# Substitutions in a minibinder against a nuclear transport factor 2 family protein

The target was a nuclear transport factor 2 family protein from Bacteroidota.

Target sequence: MATNTHLLKKISEEFAKGNLEFSRDYLADDVKWSILGNDTIIGKEQVLEVSKMLQLQSFPVITIKNVVSEGDFVIVESTGEAKTKNGKPYNQTYCDVFWFNNENLQEITTYLDTVLIKEALADS

Starting binder sequence: GDRVFSFGALVDAFQIDYGVADIGEFVRFFRKFIKENTDKSFFDLSEEELQELLDEALEEYRRLNQ

However plausible they seem, all structures and binding effects here were computed rather than measured.

## 1. V20->I/F42->Q

Modeling suggested that, upon V20->I/F42->Q, the binder lost a great deal of affinity for the target. Both substitutions lay in binder loops. Position 20 only grazed target L121, whether valine or isoleucine. F42 had rested against E49, K52 and M53 on a target helix, whereas glutamine found no lasting partner, and the binder shifted its placement. Losing an aromatic ring that covered methionine and the aliphatic parts of charged side chains was the likelier cause, though neither substitution was tested alone. The starting design remained the template.

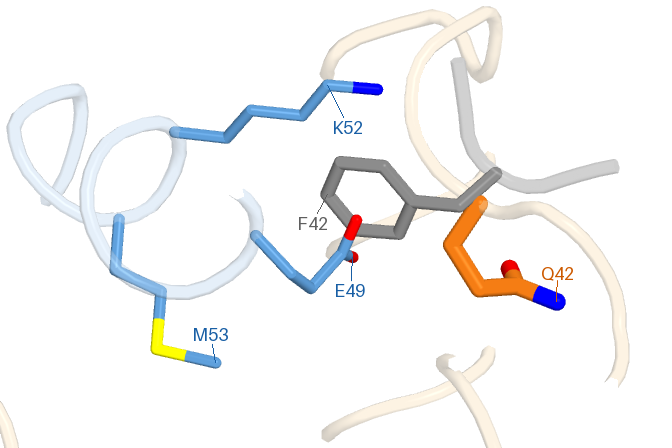
F42->Q, with the old side chain in gray, the new one in orange, and target E49, K52 and M53 in blue. Throughout, dashed lines are the polar contacts of just the one model drawn; the text goes by what most predictions agree on, which may be fewer bonds.

## 2. L54->I

Per the model, L54->I probably did not alter affinity for the target. In the binder's third helix, isoleucine lay against target M53 just as leucine had. The two are equally large and similarly nonpolar, and this contact apparently tolerated the change in branching. The template was kept.

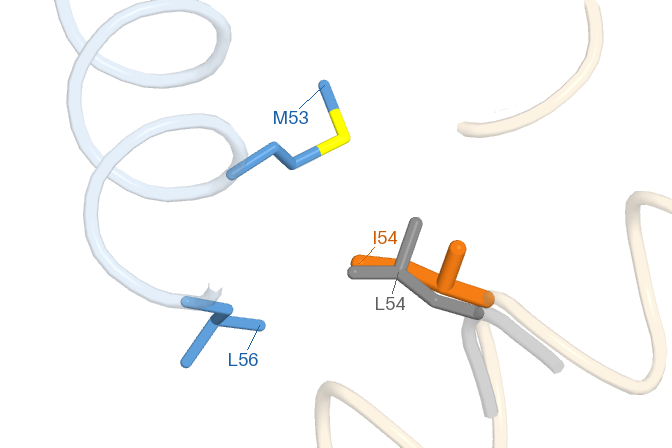
L54->I in the binder, with target M53 and L56.

## 3. D22->K

With D22->K, the binder's predicted affinity for the target fell. D22, in a binder loop, had nestled against target loop residues N38 and D39 and hydrogen-bonded to the D39 backbone. Lysine might have seemed attractive, since it removed the pairing of two nearby negative charges, but it only brushed those residues. The short aspartate's fit and hydrogen bond seemed to outweigh the repulsion. The substitution was dropped.

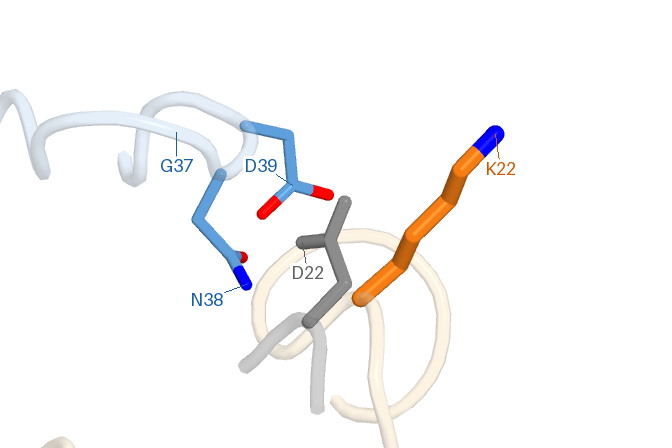
D22->K beside target G37, N38 and D39.

## 4. F14->V/Y18->H

F14->V/Y18->H probably left the binder holding the target less tightly, according to the prediction. Both positions belonged to the binder's first helix. F14 had reached target V50, M53 and L54; the smaller valine kept L54 and touched Q57 instead of the others. Histidine preserved Y18's hydrogen bond to target Q57, but lost its packing there and on M53, along with its bond to the M53 backbone. Shrinking both aromatics plausibly left this patch underfilled, though their shares could not be separated. The template stood.

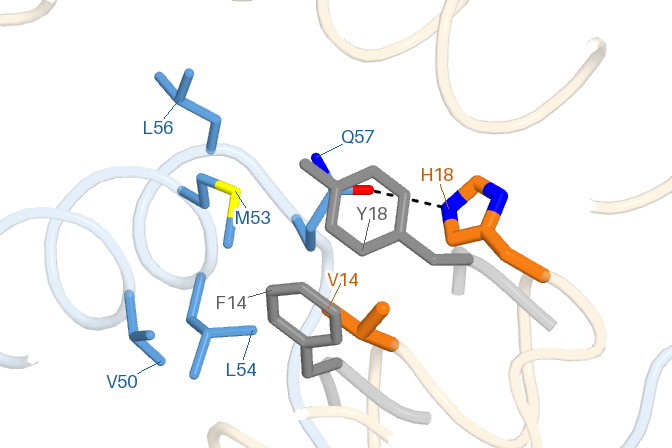
F14->V/Y18->H with target V50, M53, L54, L56 and Q57.

## 5. I16->V/R31->L

I16->V/R31->L amounted to a downgrade in predicted binding. In the binder's first helix, valine retained I16's contact with target Y90 and added A120. In the second, leucine still touched target Q46 and E49 but could not form R31's salt bridge to E49. That missing charge pair was the clearest local loss, although the valine may also have contributed. Neither substitution was retained.

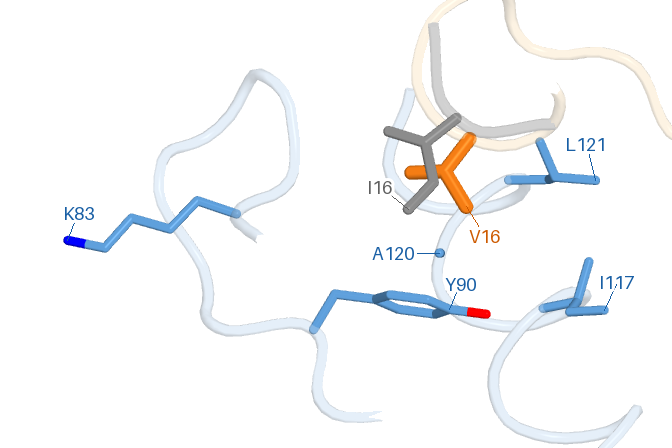
I16->V near target Y90, I117, A120 and L121.

## 6. R3->A

Modeling suggested that, upon R3->A, the binder retained its affinity for the target. R3, in the binder's N-terminal loop, had only skimmed target E13, and alanine made no persistent contact. An arginine near a glutamate need not form a useful salt bridge, and this one appeared dispensable. The template did not change.

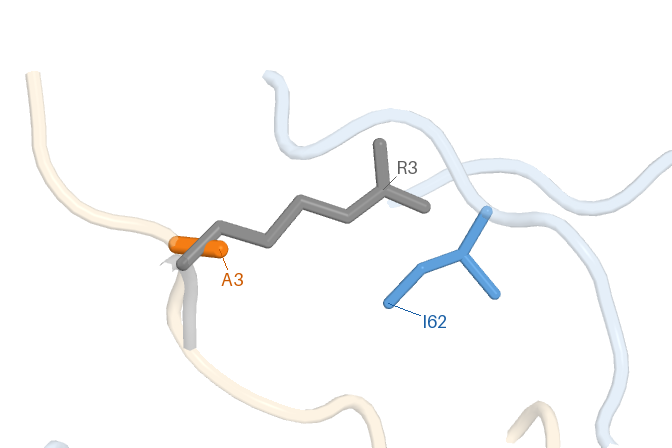
R3->A with target I62.

## 7. D12->N/A21->I

Per the model, D12->N/A21->I probably made little difference to affinity. D12, in the binder's first helix, had hydrogen-bonded to Y90 and Y94 on the target's sheet. Asparagine kept those bonds and added one to Q92, suggesting that hydrogen bonding mattered more here than charge. At binder loop position 21, isoleucine settled against target K118 and L121, where alanine had hardly reached the surface. The added contacts brought no net advantage, and the template stayed.

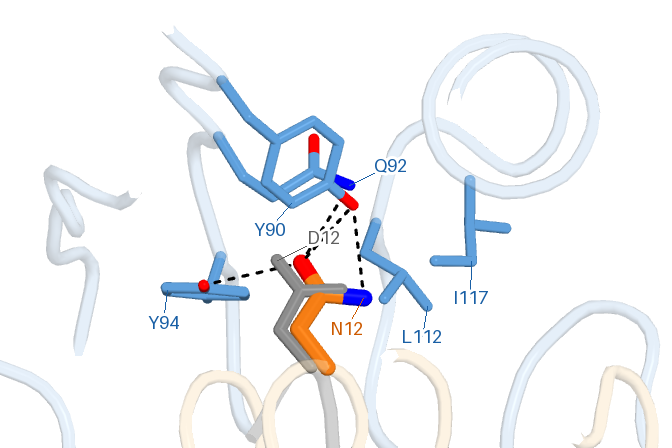
D12->N among target Y90, Q92, Y94, L112 and I117.

## 8. L54->Q

When the binder was modified by L54->Q, its computed affinity fell. Glutamine still touched target M53, so the local contact alone did not explain the result. Since isoleucine had been tolerated, the position probably preferred a nonpolar side chain, perhaps to support the binder's own fold. Farther away, binder S6 and F7 lost hydrogen bonds to target S78 and D96, and binder L10 parted from target F15. The mutant was set aside.

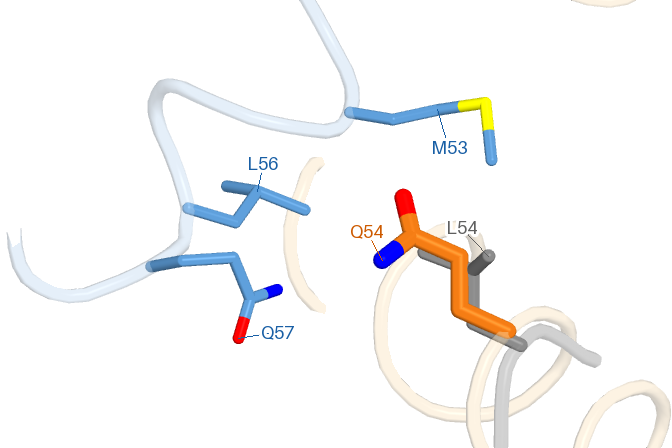
L54->Q in the binder, with target M53, L56 and Q57.

## 9. D22->F

In the prediction, D22->F probably left the binder attached less tightly. Phenylalanine leaned on target N38 but gave up the contact with D39 and the hydrogen bond to its backbone. Lysine had lost the same bond, so both mutants pointed to a need for a short polar side chain against this target loop. Both also showed the distant losses seen with L54->Q, so the cost may not have been purely local. The template kept D22.

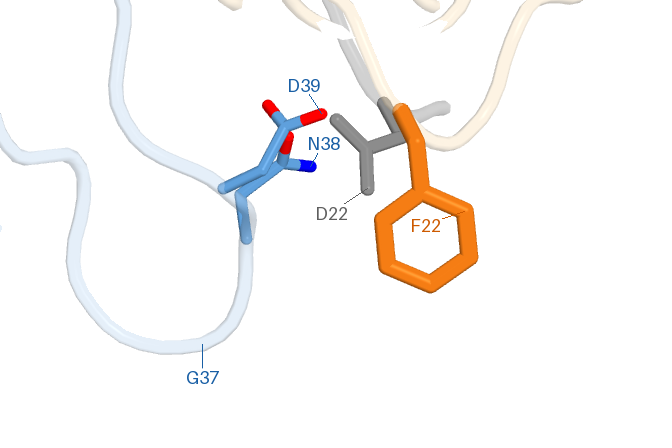
D22->F beside target G37, N38 and D39.

## 10. Q15->V

Q15->V counted as a neutral substitution for modeled binding. Glutamine, in the binder's first helix, had touched target I117; valine met Y90 and L121 as well. A nonpolar side chain suited those neighbors, but binder V11 and R31 lost packing against target W33 and E49, respectively, which may have offset any benefit. The template was unchanged.

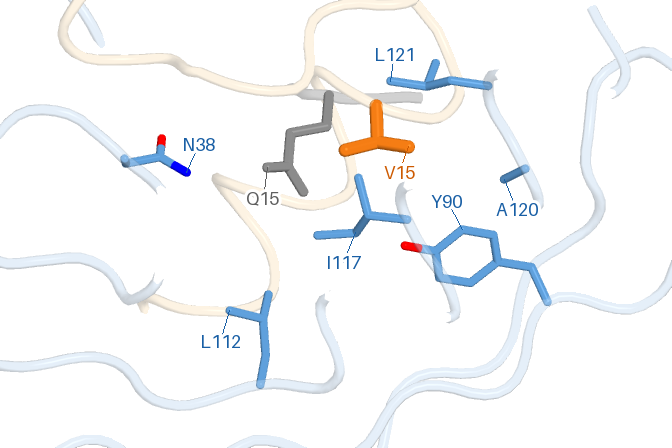
Q15->V with target N38, Y90, L112, I117 and L121.

## 11. V27->Y

Modeling suggested that, upon V27->Y, the binder gained affinity for the target. From the binder's second helix, valine had reached only target Q46. Tyrosine extended along that target helix to E49, V50 and M53, and hydrogen-bonded to E49. The gain plausibly came from matching a mixed surface, with a ring for its nonpolar parts and a hydroxyl for the carboxylate. This mutant became the template.

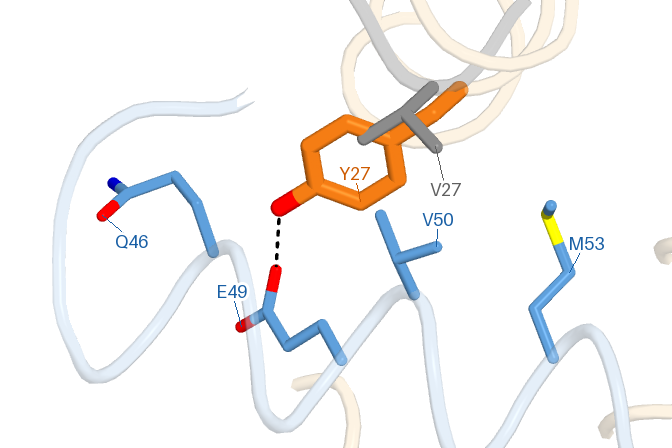
V27->Y against target Q46, E49, V50 and M53.

## 12. V4->I/R28->L

Per the model, V4->I/R28->L probably left affinity about where it was in the new template. In the binder's N-terminal loop, isoleucine kept V4's contact with target V76 and added L8, K9 and V67. In the second helix, leucine gave up R28's salt bridge to target D39 and found no replacement. Either a gain balanced a loss or neither mattered much. The pair was not adopted.

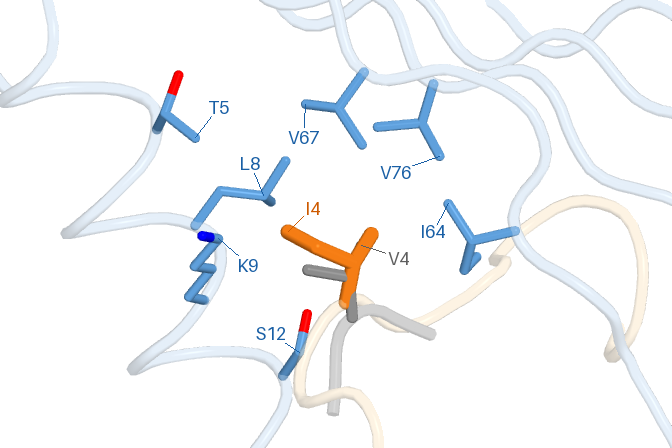
V4->I near target L8, K9, V67 and V76.

## 13. F5->W/R28->S

With F5->W/R28->S, the binder's predicted affinity held steady. F5, in the N-terminal loop, had touched target S12, A16 and F59, while the bulkier tryptophan retained only S12. Serine at binder position 28 lost the bridge to target D39. Two different mutants had now shed that bridge without a net penalty, suggesting that it contributed little. The template remained in place.

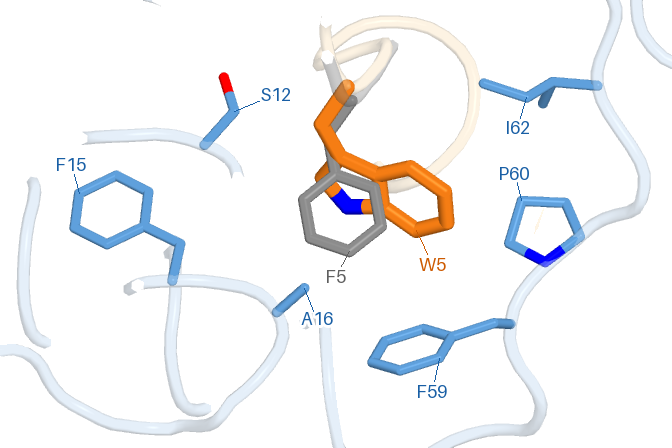
F5->W with target S12, F15, A16 and F59.

## 14. I16->L

I16->L probably left the binder holding the target just as tightly, by the model's estimate. Leucine, in the binder's first helix, met target Y90 and I117 as isoleucine had, so this nonpolar patch seemed to accept either shape. Because leucine preserved side-chain size, the result did not settle whether the smaller valine had been harmless earlier. The template retained I16.

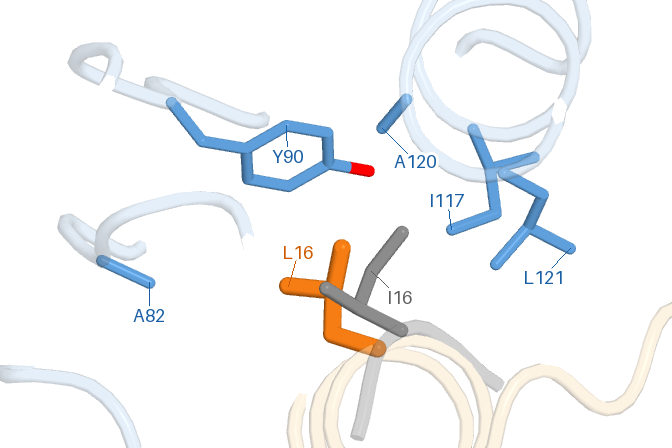
I16->L near target Y90, I117, A120 and L121.

## 15. F7->P/F43->L

F7->P/F43->L was an upgrade to predicted binding. At the start of the binder's first helix, proline kept F7's contacts with target W33 and F98 and lay against D96, though the backbone hydrogen bond to D96 disappeared. Proline often suits a helix's first turn, and it may have stiffened this one. At binder loop position 43, leucine lost target L20, kept L48, E49 and K52, and gained a backbone hydrogen bond to K52, perhaps because the smaller side chain let the loop approach more closely. Neither substitution could be credited alone, and both entered the template.

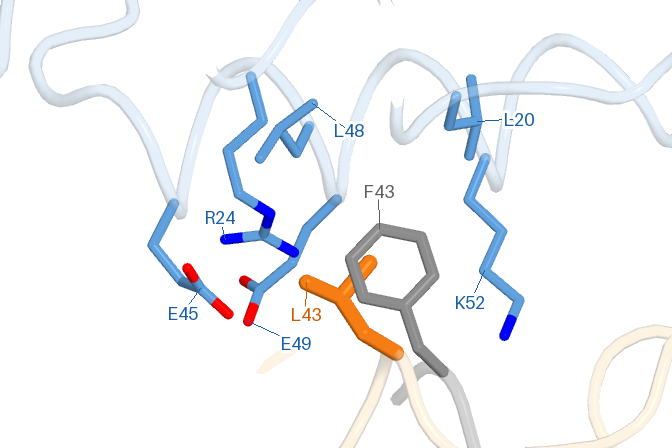
F43->L with target L20, L48, E49 and K52.

## 16. A9->G/V11->I

Modeling suggested that, upon A9->G/V11->I, the binder kept roughly the same affinity. Both lay in its first helix. Removing the methyl group of A9 reduced its contact with target Y94 to a glancing one, while isoleucine kept V11's contacts with target W33 and I35 and added L54. Fuller nonpolar packing may have offset glycine's poorer packing and greater flexibility. The template was retained.

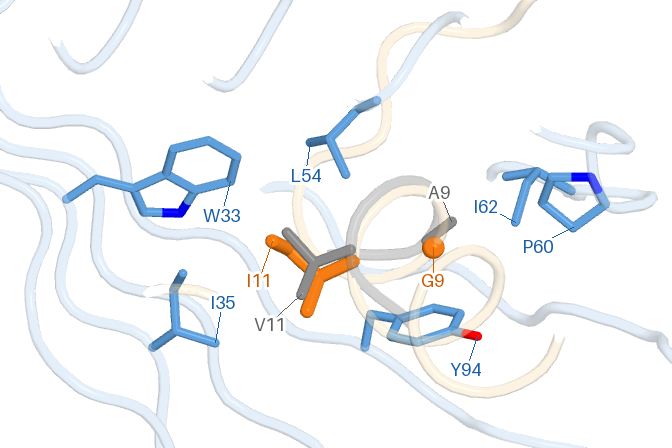
A9->G/V11->I with target W33, I35, L54, P60, I62 and Y94.

## What the target wanted

The best design overall carried V27->Y and F7->P/F43->L. It was predicted to bind far better than the starting design, with a confidently modeled interface.

Final binder sequence: GDRVFSPGALVDAFQIDYGVADIGEFYRFFRKFIKENTDKSFLDLSEEELQELLDEALEEYRRLNQ

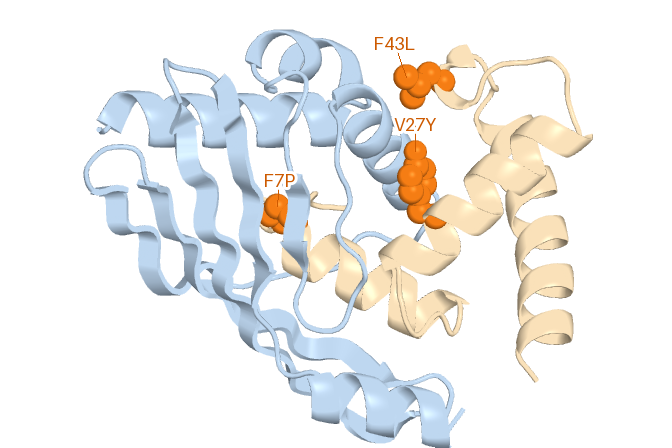
The final complex, with the target in pale blue, the binder in pale orange, and side chains that differ from the start as orange spheres.

Along the binder's first helix, the predictions favored nonpolar side chains: P7 against target W33 and F98, L10 against F15, V11 against W33 and I35, and F14 against M53 and L54. Polar groups complemented them, with binder S6 and the G8 backbone bonding to target D96, and aspartate or asparagine at position 12 bonding to target Y90 and Y94.

Against the target helix spanning Q46 to M53, they favored tyrosine at binder position 27, the clearest individual gain, supported by F42, L43, a positive R31 opposite target E49, and a nonpolar residue at binder position 54. The target loop at N38 and D39 was best served by binder D22, despite the like charge.

Binder positions 3, 5, 15 and 28 appeared more forgiving. The predictions argued against lysine or phenylalanine at 22 and glutamine at 54 and, on the evidence of paired substitutions, against removing the ring at 42, shrinking 14 and 18 together, or giving up the charge at 31.